# Nanobody design against a DUF1828 domain-containing protein

Target, a DUF1828 domain-containing protein: MNFSKATITGMNGKQFTEYLTPFKDDVGDNVTFVYDTDIKAYTDDAYCMFELTNAGISDDYQHRIMQKVADKYGCKFSDDELLSNESTALLQAMLAVYAWIKLKEME

Starting nanobody, numbered sequentially along the chain: QVQLQESGGGLVQPGGSLRLSCAASGSLFSYRPNGWYRQPPGKQREWVATIFLSGRPVYADSVKGRFAISRDNAKNTVYLQMNDLKPEDTAVYYCNAKSYYDDSWGQGTQVTVSS

Predicted structure:
């Protein structure tokens, strides 16, 4: 399955490739991730940390969750971002965070 | 610590538009995501919009299609363009810049949508 993609321009004119997936995040929006051509890696652009914050999870707990998820799926967690050279690994990690948030909300 | 200053609020009729600005006293590069929040009279503060490092915006359902967040990196300024304003958009609007060690908020700017 090929994801839709587009070039986007971010901070300091830095260019990214954004990938649109058919998967849904916690609030029902399509999950997207980006490729950063400078570091040559896929990243969630700190979106998972944003979702954890909106779910009311403390900063320390957010970082512990993100590090555990990164370790489990072979991603790197750095500067509040998930990073991977493998887009499928990144996407699996992101979906795991969203699933955890949904289960937490059902408690 | 970055300091934030909101501006651009005011009184506007329903269907009108306003552009809010959030000027930072220093670089926003290490503060992300940048966002706008609002506090309606007598209610809790609620999230409105966020812009990420890549420039990707996300919006609360209540404002999708009407509001647009943007950032001017050279001016260290985040904007919120608000179109088709409704009475329920009446609130004090706050901008936010967040890092691991710091969560900076402005003082707020009042937006009133009334006939």
């Amino acid at each position: 399955m090929n994801f839709s993609k587009a070039t986007i321009t971010g901070m300091n004119g830095k260019q990214f490739t954004e990938y649109l997936t058919p998967f849904k995040d916690d609030v029902g929006d399509n999950v997207t991730f980006v490729y950063d051509t400078d570091i040559k890696a896929y990243t969630d652009d700190a979106y998972c940390m944003f979702e954890l914050t909106n779910a009311g999870i403390s900063d320390d707990y957010q970082h512990r969750i993100m590090q555990k998820v990164a370790d489990k799926y072979g991603c790197k967690f750095s500067d509040d971002e998930l990073l991977s050279n493998e887009s499928t690994a990144l996407l699996q990690a992101m979906l795991a965070v969203y699933a955890w948030i949904k289960l937490k909300e059902m408690e | 610590q970055v300091q934030l200053q909101e501006s651009g609020g005011g009184l506007v009729q329903p269907g009108g538009s306003l552009r809010l600005s959030c000027a930072a006293s220093g670089s926003l590069f290490s503060y992300r995501p940048n966002g706008w929040y609002r506090q309606p009279p007598g209610k809790q503060r609620e999230w409105v919009a966020t812009i990420f490092l890549s420039g990707r915006p996300v919006y609360a359902d209540s404002v999708k299609g009407r509001f647009a967040i943007s950032r001017d990196n050279a001016k260290n300024t985040v904007y919120l363009q608000m179109n088709d304003l409704k009475p329920e958009d009446t609130a004090v609007y706050y901008c936010n810049a967040k890092s691991y060690y710091d969560d900076s908020w402005g003082q707020g700017t009042q937006v009133t949508v009334s006939s």

All structures and binding changes here are computed predictions, not experimental observations.

## Contacts across the three CDRs

Step 1 tries R56F in the binder's CDR2, and predicted affinity decreases. The mutation trades a positive charge for an aromatic ring, but neither version settles reliably on the target, so contacts cannot explain the change. The starting sequence remains the working design.

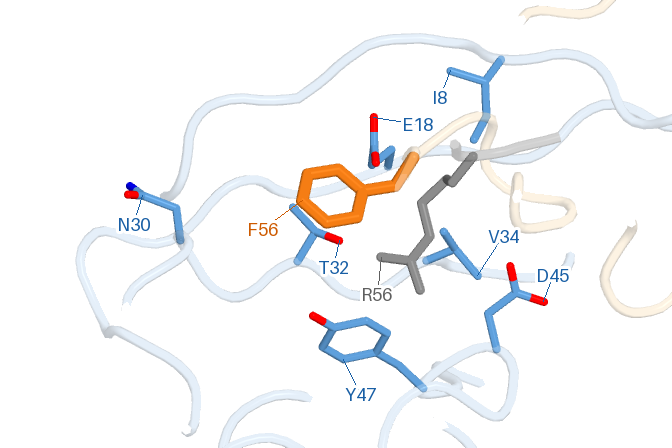
R56F near target Glu18, Asp45 and Tyr47, with the old side chain in gray, the new one in orange and target residues in blue. Here and below, any dashes link polar atoms that lie close in one sampled model; the text goes by what most predictions agree on, which may be fewer bonds.

In step 2, P33F+K98Y is predicted to boost binding greatly. A well-defined complex appears: Phe33 in CDR1 rests on target Phe50, while Tyr98 in CDR3 lies against target Met49 and hydrogen-bonds to Gln62. Two rings covering neighboring hydrophobic residues on a helix plausibly anchor the binder, though this step cannot divide the credit. Both enter the working design.

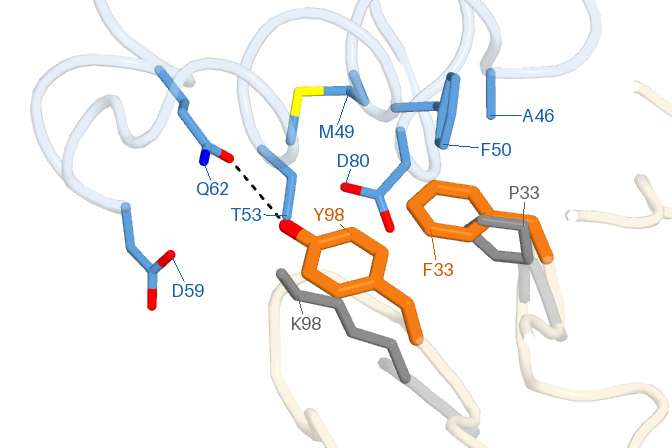
P33F+K98Y with target Met49, Phe50 and Gln62.

Step 3 introduces F29S+Y100G, and predicted affinity decreases sharply. In the working design, Phe29 in CDR1 contacts target Met11 and Asn12. Tyr100 in CDR3 lies along target Asp59 and His63, with a backbone hydrogen bond to Asp80. With both rings removed, the binder has no dependable placement, and either loss could be responsible.

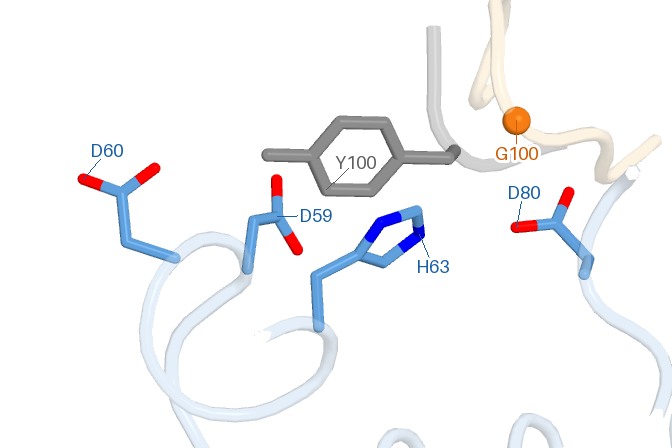
Y100G, laid onto the earlier design's pose, with target Asp59, His63 and Asp80.

With R32S+S54T in step 4, predicted affinity increases. Arg32 in CDR1 reached target Ala46, Asp79 and Asp80 and formed a salt bridge with Glu81, whereas Ser32 simply touches and hydrogen-bonds to Asp80. In CDR2, Thr54 keeps the serine's side-chain hydrogen bond to target Asp45 and its contact with Phe16, and now packs against Asp45, although the backbone bonds to Gly10 and Asp45 go. Binder Phe52 and Arg56 also close in on Asp45, and binder Phe33 reaches target Met49. A snugger fit may outweigh the lost bonds. The pair is carried forward.

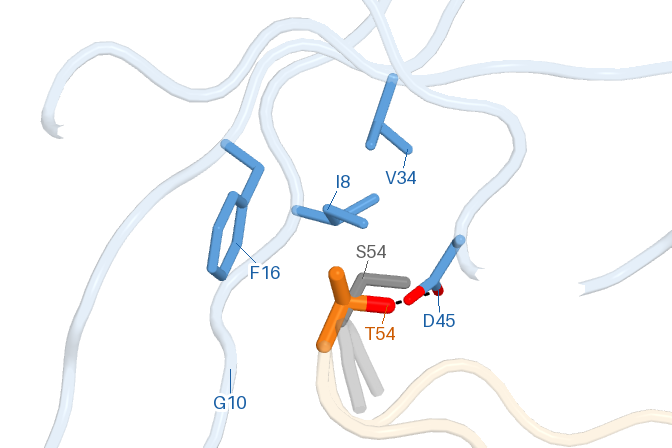
S54T with target Gly10, Phe16 and Asp45.

## CDR3 and the target's helices

Step 5, Y98Q+D103W, is predicted to diminish binding. Binder Gln98 touches and hydrogen-bonds to target Thr53 but gives up the tyrosine's contacts with Met49 and Gln62. Binder Trp103 removes a negative charge near target Asp59 and leans on Gln62. That seems helpful, so losing the ring at 98 is the likelier cost.

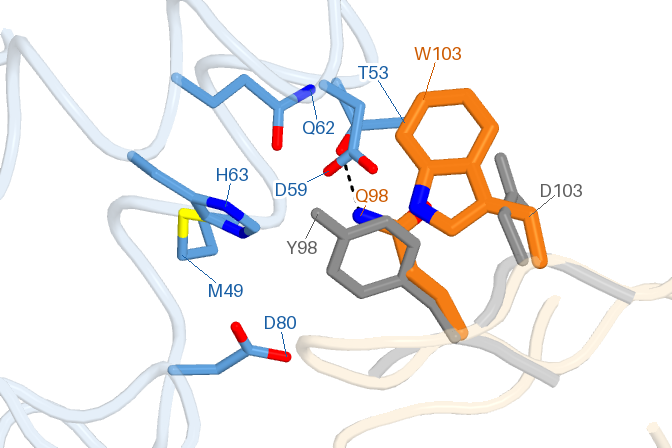
Y98Q+D103W with target Met49, Thr53, Asp59 and Gln62.

Predicted affinity also decreases in step 6, with Y98L+Y100Q. Binder Leu98 only grazes target Thr53 and Asp80, again leaving Met49 and Gln62. Binder Gln100 preserves the contact with target His63 and the backbone bond to Asp80. The larger local change is at 98, suggesting that hydrophobicity alone cannot replace tyrosine's reach and hydroxyl.

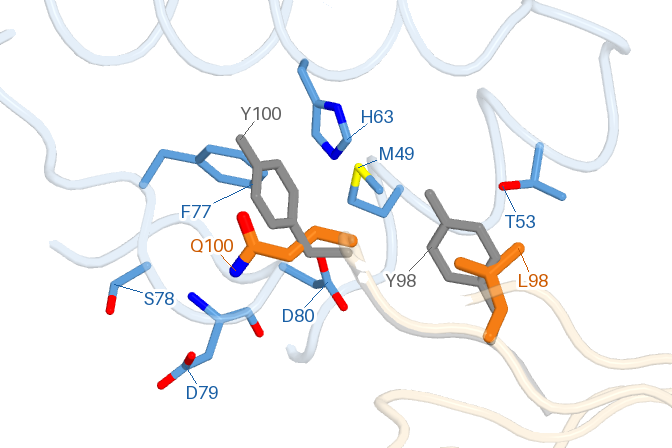
Y98L+Y100Q with target Met49, Thr53, His63 and Asp80.

## CDR2 and the surrounding acidic surface

In step 7, F52R+R56L brings a large decrease in predicted affinity. Binder Phe52 normally sits against target Asp45, Tyr47 and Phe50. Binder Arg56 runs along target Ile8 and Val34, forms salt bridges with Glu18 and Asp45, and hydrogen-bonds to Thr32. The variant has no reliable pose, probably because it puts a charge among aromatic rings while removing one from between two carboxylates.

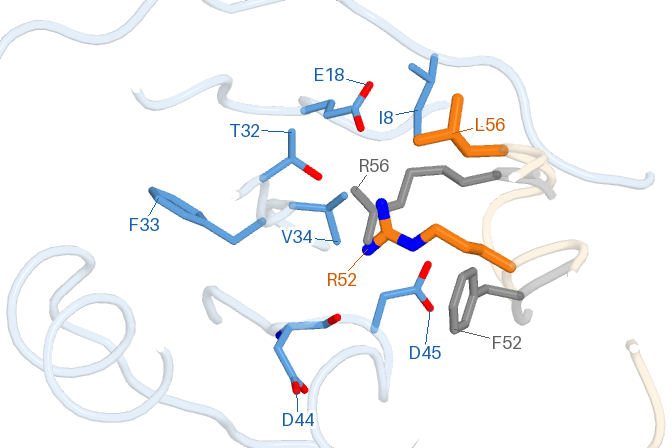
F52R+R56L, laid onto the earlier design's pose, with target Glu18, Thr32, Val34 and Asp45.

Step 8 tests R56M+Y98N, which is predicted to diminish binding severely. Again no clear complex forms. Methionine has much of arginine's length but cannot pair with target Glu18 and Asp45, and asparagine is probably too short to span Met49 and Gln62 as binder Tyr98 does.

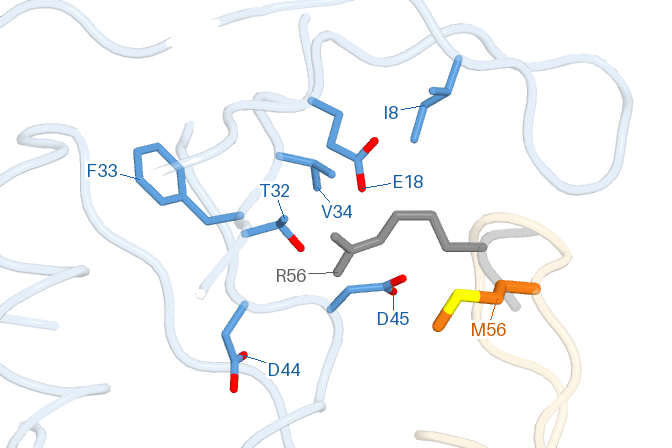
R56M with target Glu18, Thr32 and Asp45.

For T50K+F52W in step 9, predicted affinity decreases steeply. Binder Thr50 and Phe52 both touch target Phe50 in the working design, and their replacements leave the docking uncertain. A long charged chain and a larger ring may crowd this spot, but their effects cannot be separated.

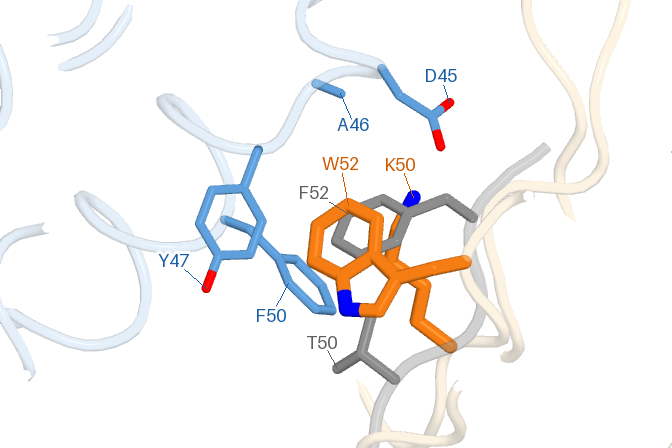
T50K+F52W with target Asp45, Tyr47 and Phe50.

Step 10 makes the mutation V58K, and predicted affinity increases. Binder Val58 touched only target Phe50. Lysine keeps that contact, adds Tyr47, and forms salt bridges with Asp25 and Asp29 in a target loop. It appears to suit the site because its carbon chain covers the rings while its amine reaches the acids beyond. Binder Arg56 also gains packing and a hydrogen bond with target Tyr47, while binder Trp47 loses touch with target Asn54. Lys58 joins the working design.

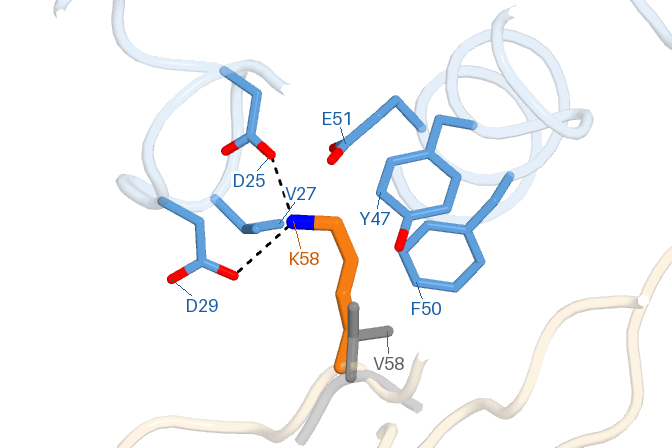
V58K with target Asp25, Asp29, Tyr47 and Phe50.

## Around the target's aspartate-rich loops

Step 11, S32H, is predicted to diminish binding. Binder His32 retains serine's hydrogen bond to target Asp80, adds one to the Asp79 backbone, and also touches Ala46 and Glu81. Meanwhile, binder Tyr98 loses a hydrogen bond that it makes to target Asp59 in the working design. The extra local contacts do not explain the result. Since arginine reached the same residues, a bulky side chain here may disturb the neighboring fit.

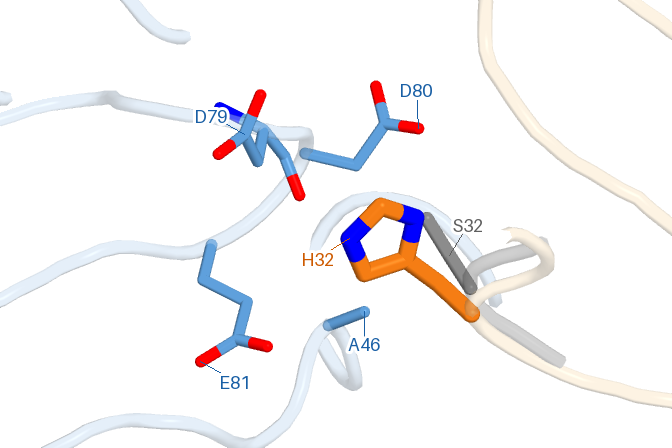
S32H with target Ala46, Asp79, Asp80 and Glu81.

With R56E+Y100K in step 12, predicted affinity decreases dramatically. Binder Glu56 loses arginine's whole network and puts a negative charge beside target Glu18. Binder Lys100 finds a salt bridge with target Asp79 and keeps the backbone bond to Asp80, but gives up tyrosine's packing on Asp59 and His63 and its hydrogen bond to Asp60. The charge reversal is the most plausible cause, consistent with the other replacements of Arg56.

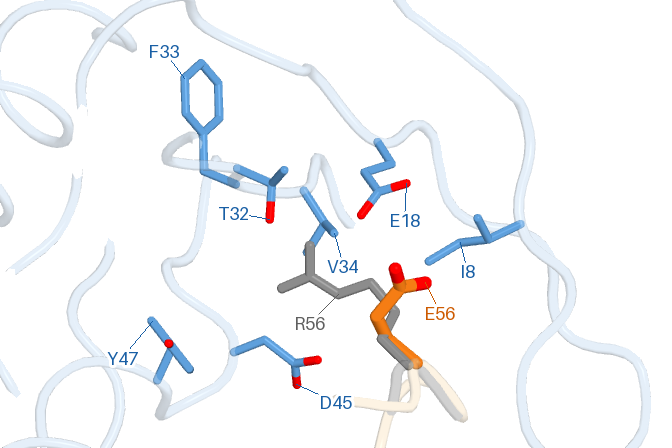
R56E with target Glu18, Thr32, Asp45 and Tyr47.

In step 13, T50L+Y100F is predicted to diminish binding greatly. Binder Leu50 still touches target Phe50, and binder Phe100 keeps tyrosine's contacts except the hydrogen bond to target Asp60. Elsewhere, binder Phe33 leaves target Met49, and binder Asp61 comes close to the like-charged target Asp29. Leucine may be nudging the binder out of place, although these modest shifts do not clearly account for so large a drop.

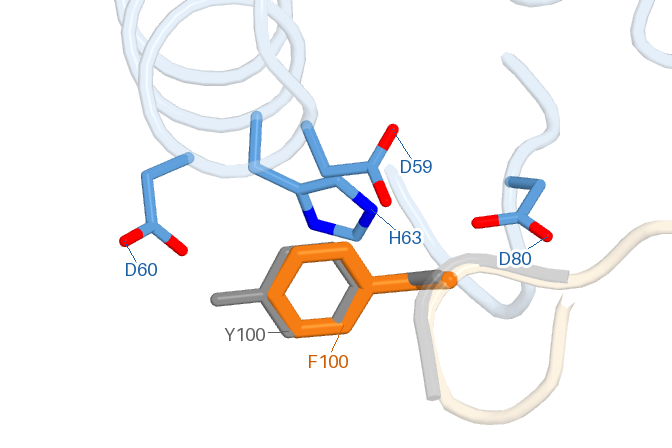
Y100F with target Asp59, Asp60, His63 and Asp80.

Step 14 combines G55L+K58W, and predicted affinity decreases. Binder Leu55 packs against target Gly10 and Met11, where glycine made almost no contact. Binder Trp58 keeps target Tyr47 but loses Phe50 and both of lysine's salt bridges, and binder Arg56 also parts from Tyr47. New contacts between the binder's framework and target Asn54 apparently fail to compensate, which supports the value of a positive charge at 58.

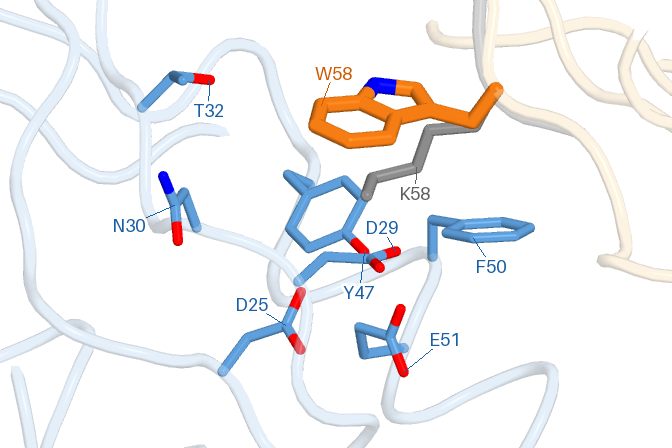
K58W with target Asp25, Asp29, Tyr47 and Phe50.

After L53G+Y100G in step 15, predicted affinity is essentially unchanged, and the working design stays as it is. Binder Gly53 barely brushes target Met11, on which leucine rested. Binder Gly100 keeps only the backbone bond to target Asp80. Binder Tyr37 and Trp47 gain contacts with target Asn54, which may offset the losses. The ring at 100 thus seems dispensable in this setting, casting suspicion on F29S in step 3 and T50L in step 13, though neither is tested alone.

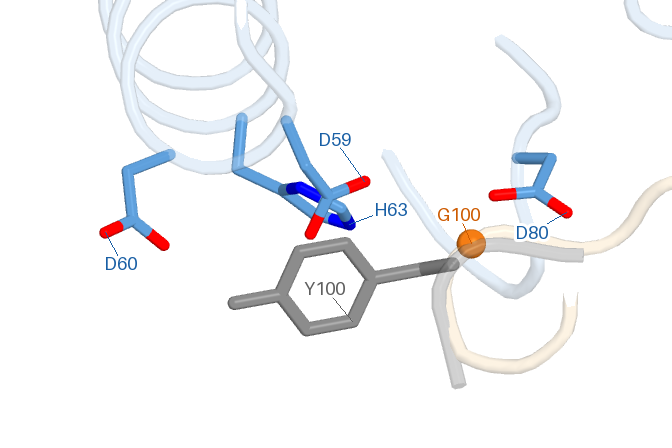
Y100G with target Asp59, Asp60, His63 and Asp80.

## CDR1 against target Met49 and Phe50

Step 16 applies the reversion F33P, which is predicted to diminish binding. Binder Phe33 covers target Met49 and Phe50, whereas proline makes no lasting contact. Binder Arg56 also loses its hold on target Tyr47. This isolates a contribution from Phe33, most likely through covering the hydrophobic patch.

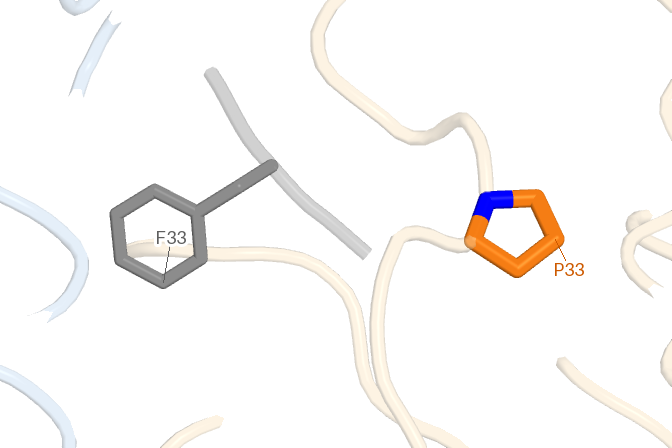
F33P, with the old binder laid onto the new pose and no target residue close enough to be drawn.

In step 17, F33I+L53Y decreases predicted affinity. Binder Ile33 still reaches target Met49 and Phe50 and adds Ala46, while binder Tyr53 rests on target Met11 as leucine did. However, binder Tyr98 and Tyr100 lose their hydrogen bonds to target Asp59 and Asp60. A branched side chain at 33 may seat CDR3 less well than a flat ring, but the change at 53 could also be responsible.

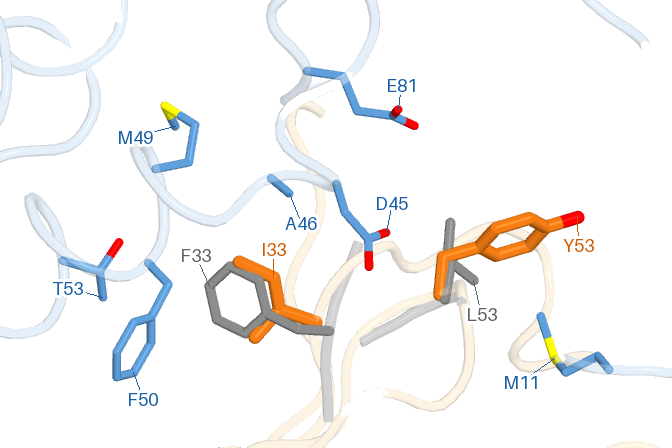
F33I+L53Y with target Met11, Ala46, Met49 and Phe50.

## What the target wants from a binder

The best design is the working design from step 10, carrying R32S+P33F+S54T+V58K+K98Y. It has a confidently modelled interface and far higher predicted affinity than the start.

Its sequence: QVQLQESGGGLVQPGGSLRLSCAASGSLFSYSFNGWYRQPPGKQREWVATIFLTGRPKYADSVKGRFAISRDNAKNTVYLQMNDLKPEDTAVYYCNAYSYYDDSWGQGTQVTVSS

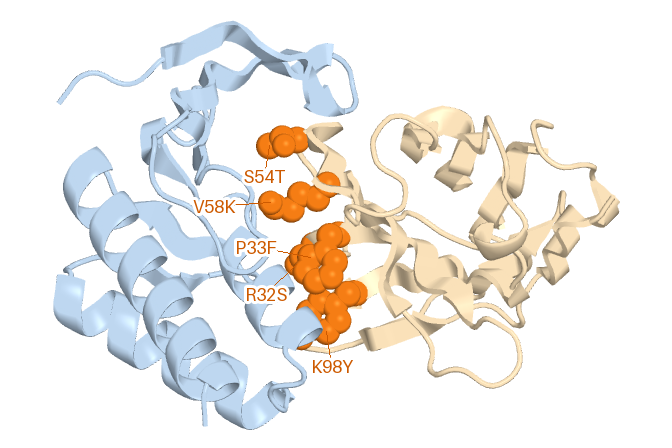
The whole final complex, with the target in pale blue, the binder in pale orange and side chains that differ from the start as orange spheres.

The predictions favor aromatic cover for the target's Tyr47, Met49 and Phe50, supplied by binder Phe33, Phe52 and Tyr98, with Tyr98 also hydrogen-bonding to target Asp59 and Gln62. They favor long, positive side chains in CDR2: Arg56 for target Glu18 and Asp45, and Lys58 for target Asp25 and Asp29. Small hydroxyl-bearing residues suit binder positions 32, 50 and 54, beside target Asp80, Phe50 and Asp45 respectively. Binder Phe29, against target Met11 and Asn12, is probably worth keeping, while the side chains at 53 and 100 appear more negotiable.

The predictions argue against a neutral or acidic residue at binder position 56, against losing the charge at 58 or the rings at 33 and 98, and against added bulk at 32, 50 or 52. Only the preferences for Ser32, Phe33 and Lys58 are supported by single mutations involving a well-defined complex, so the others are less certain.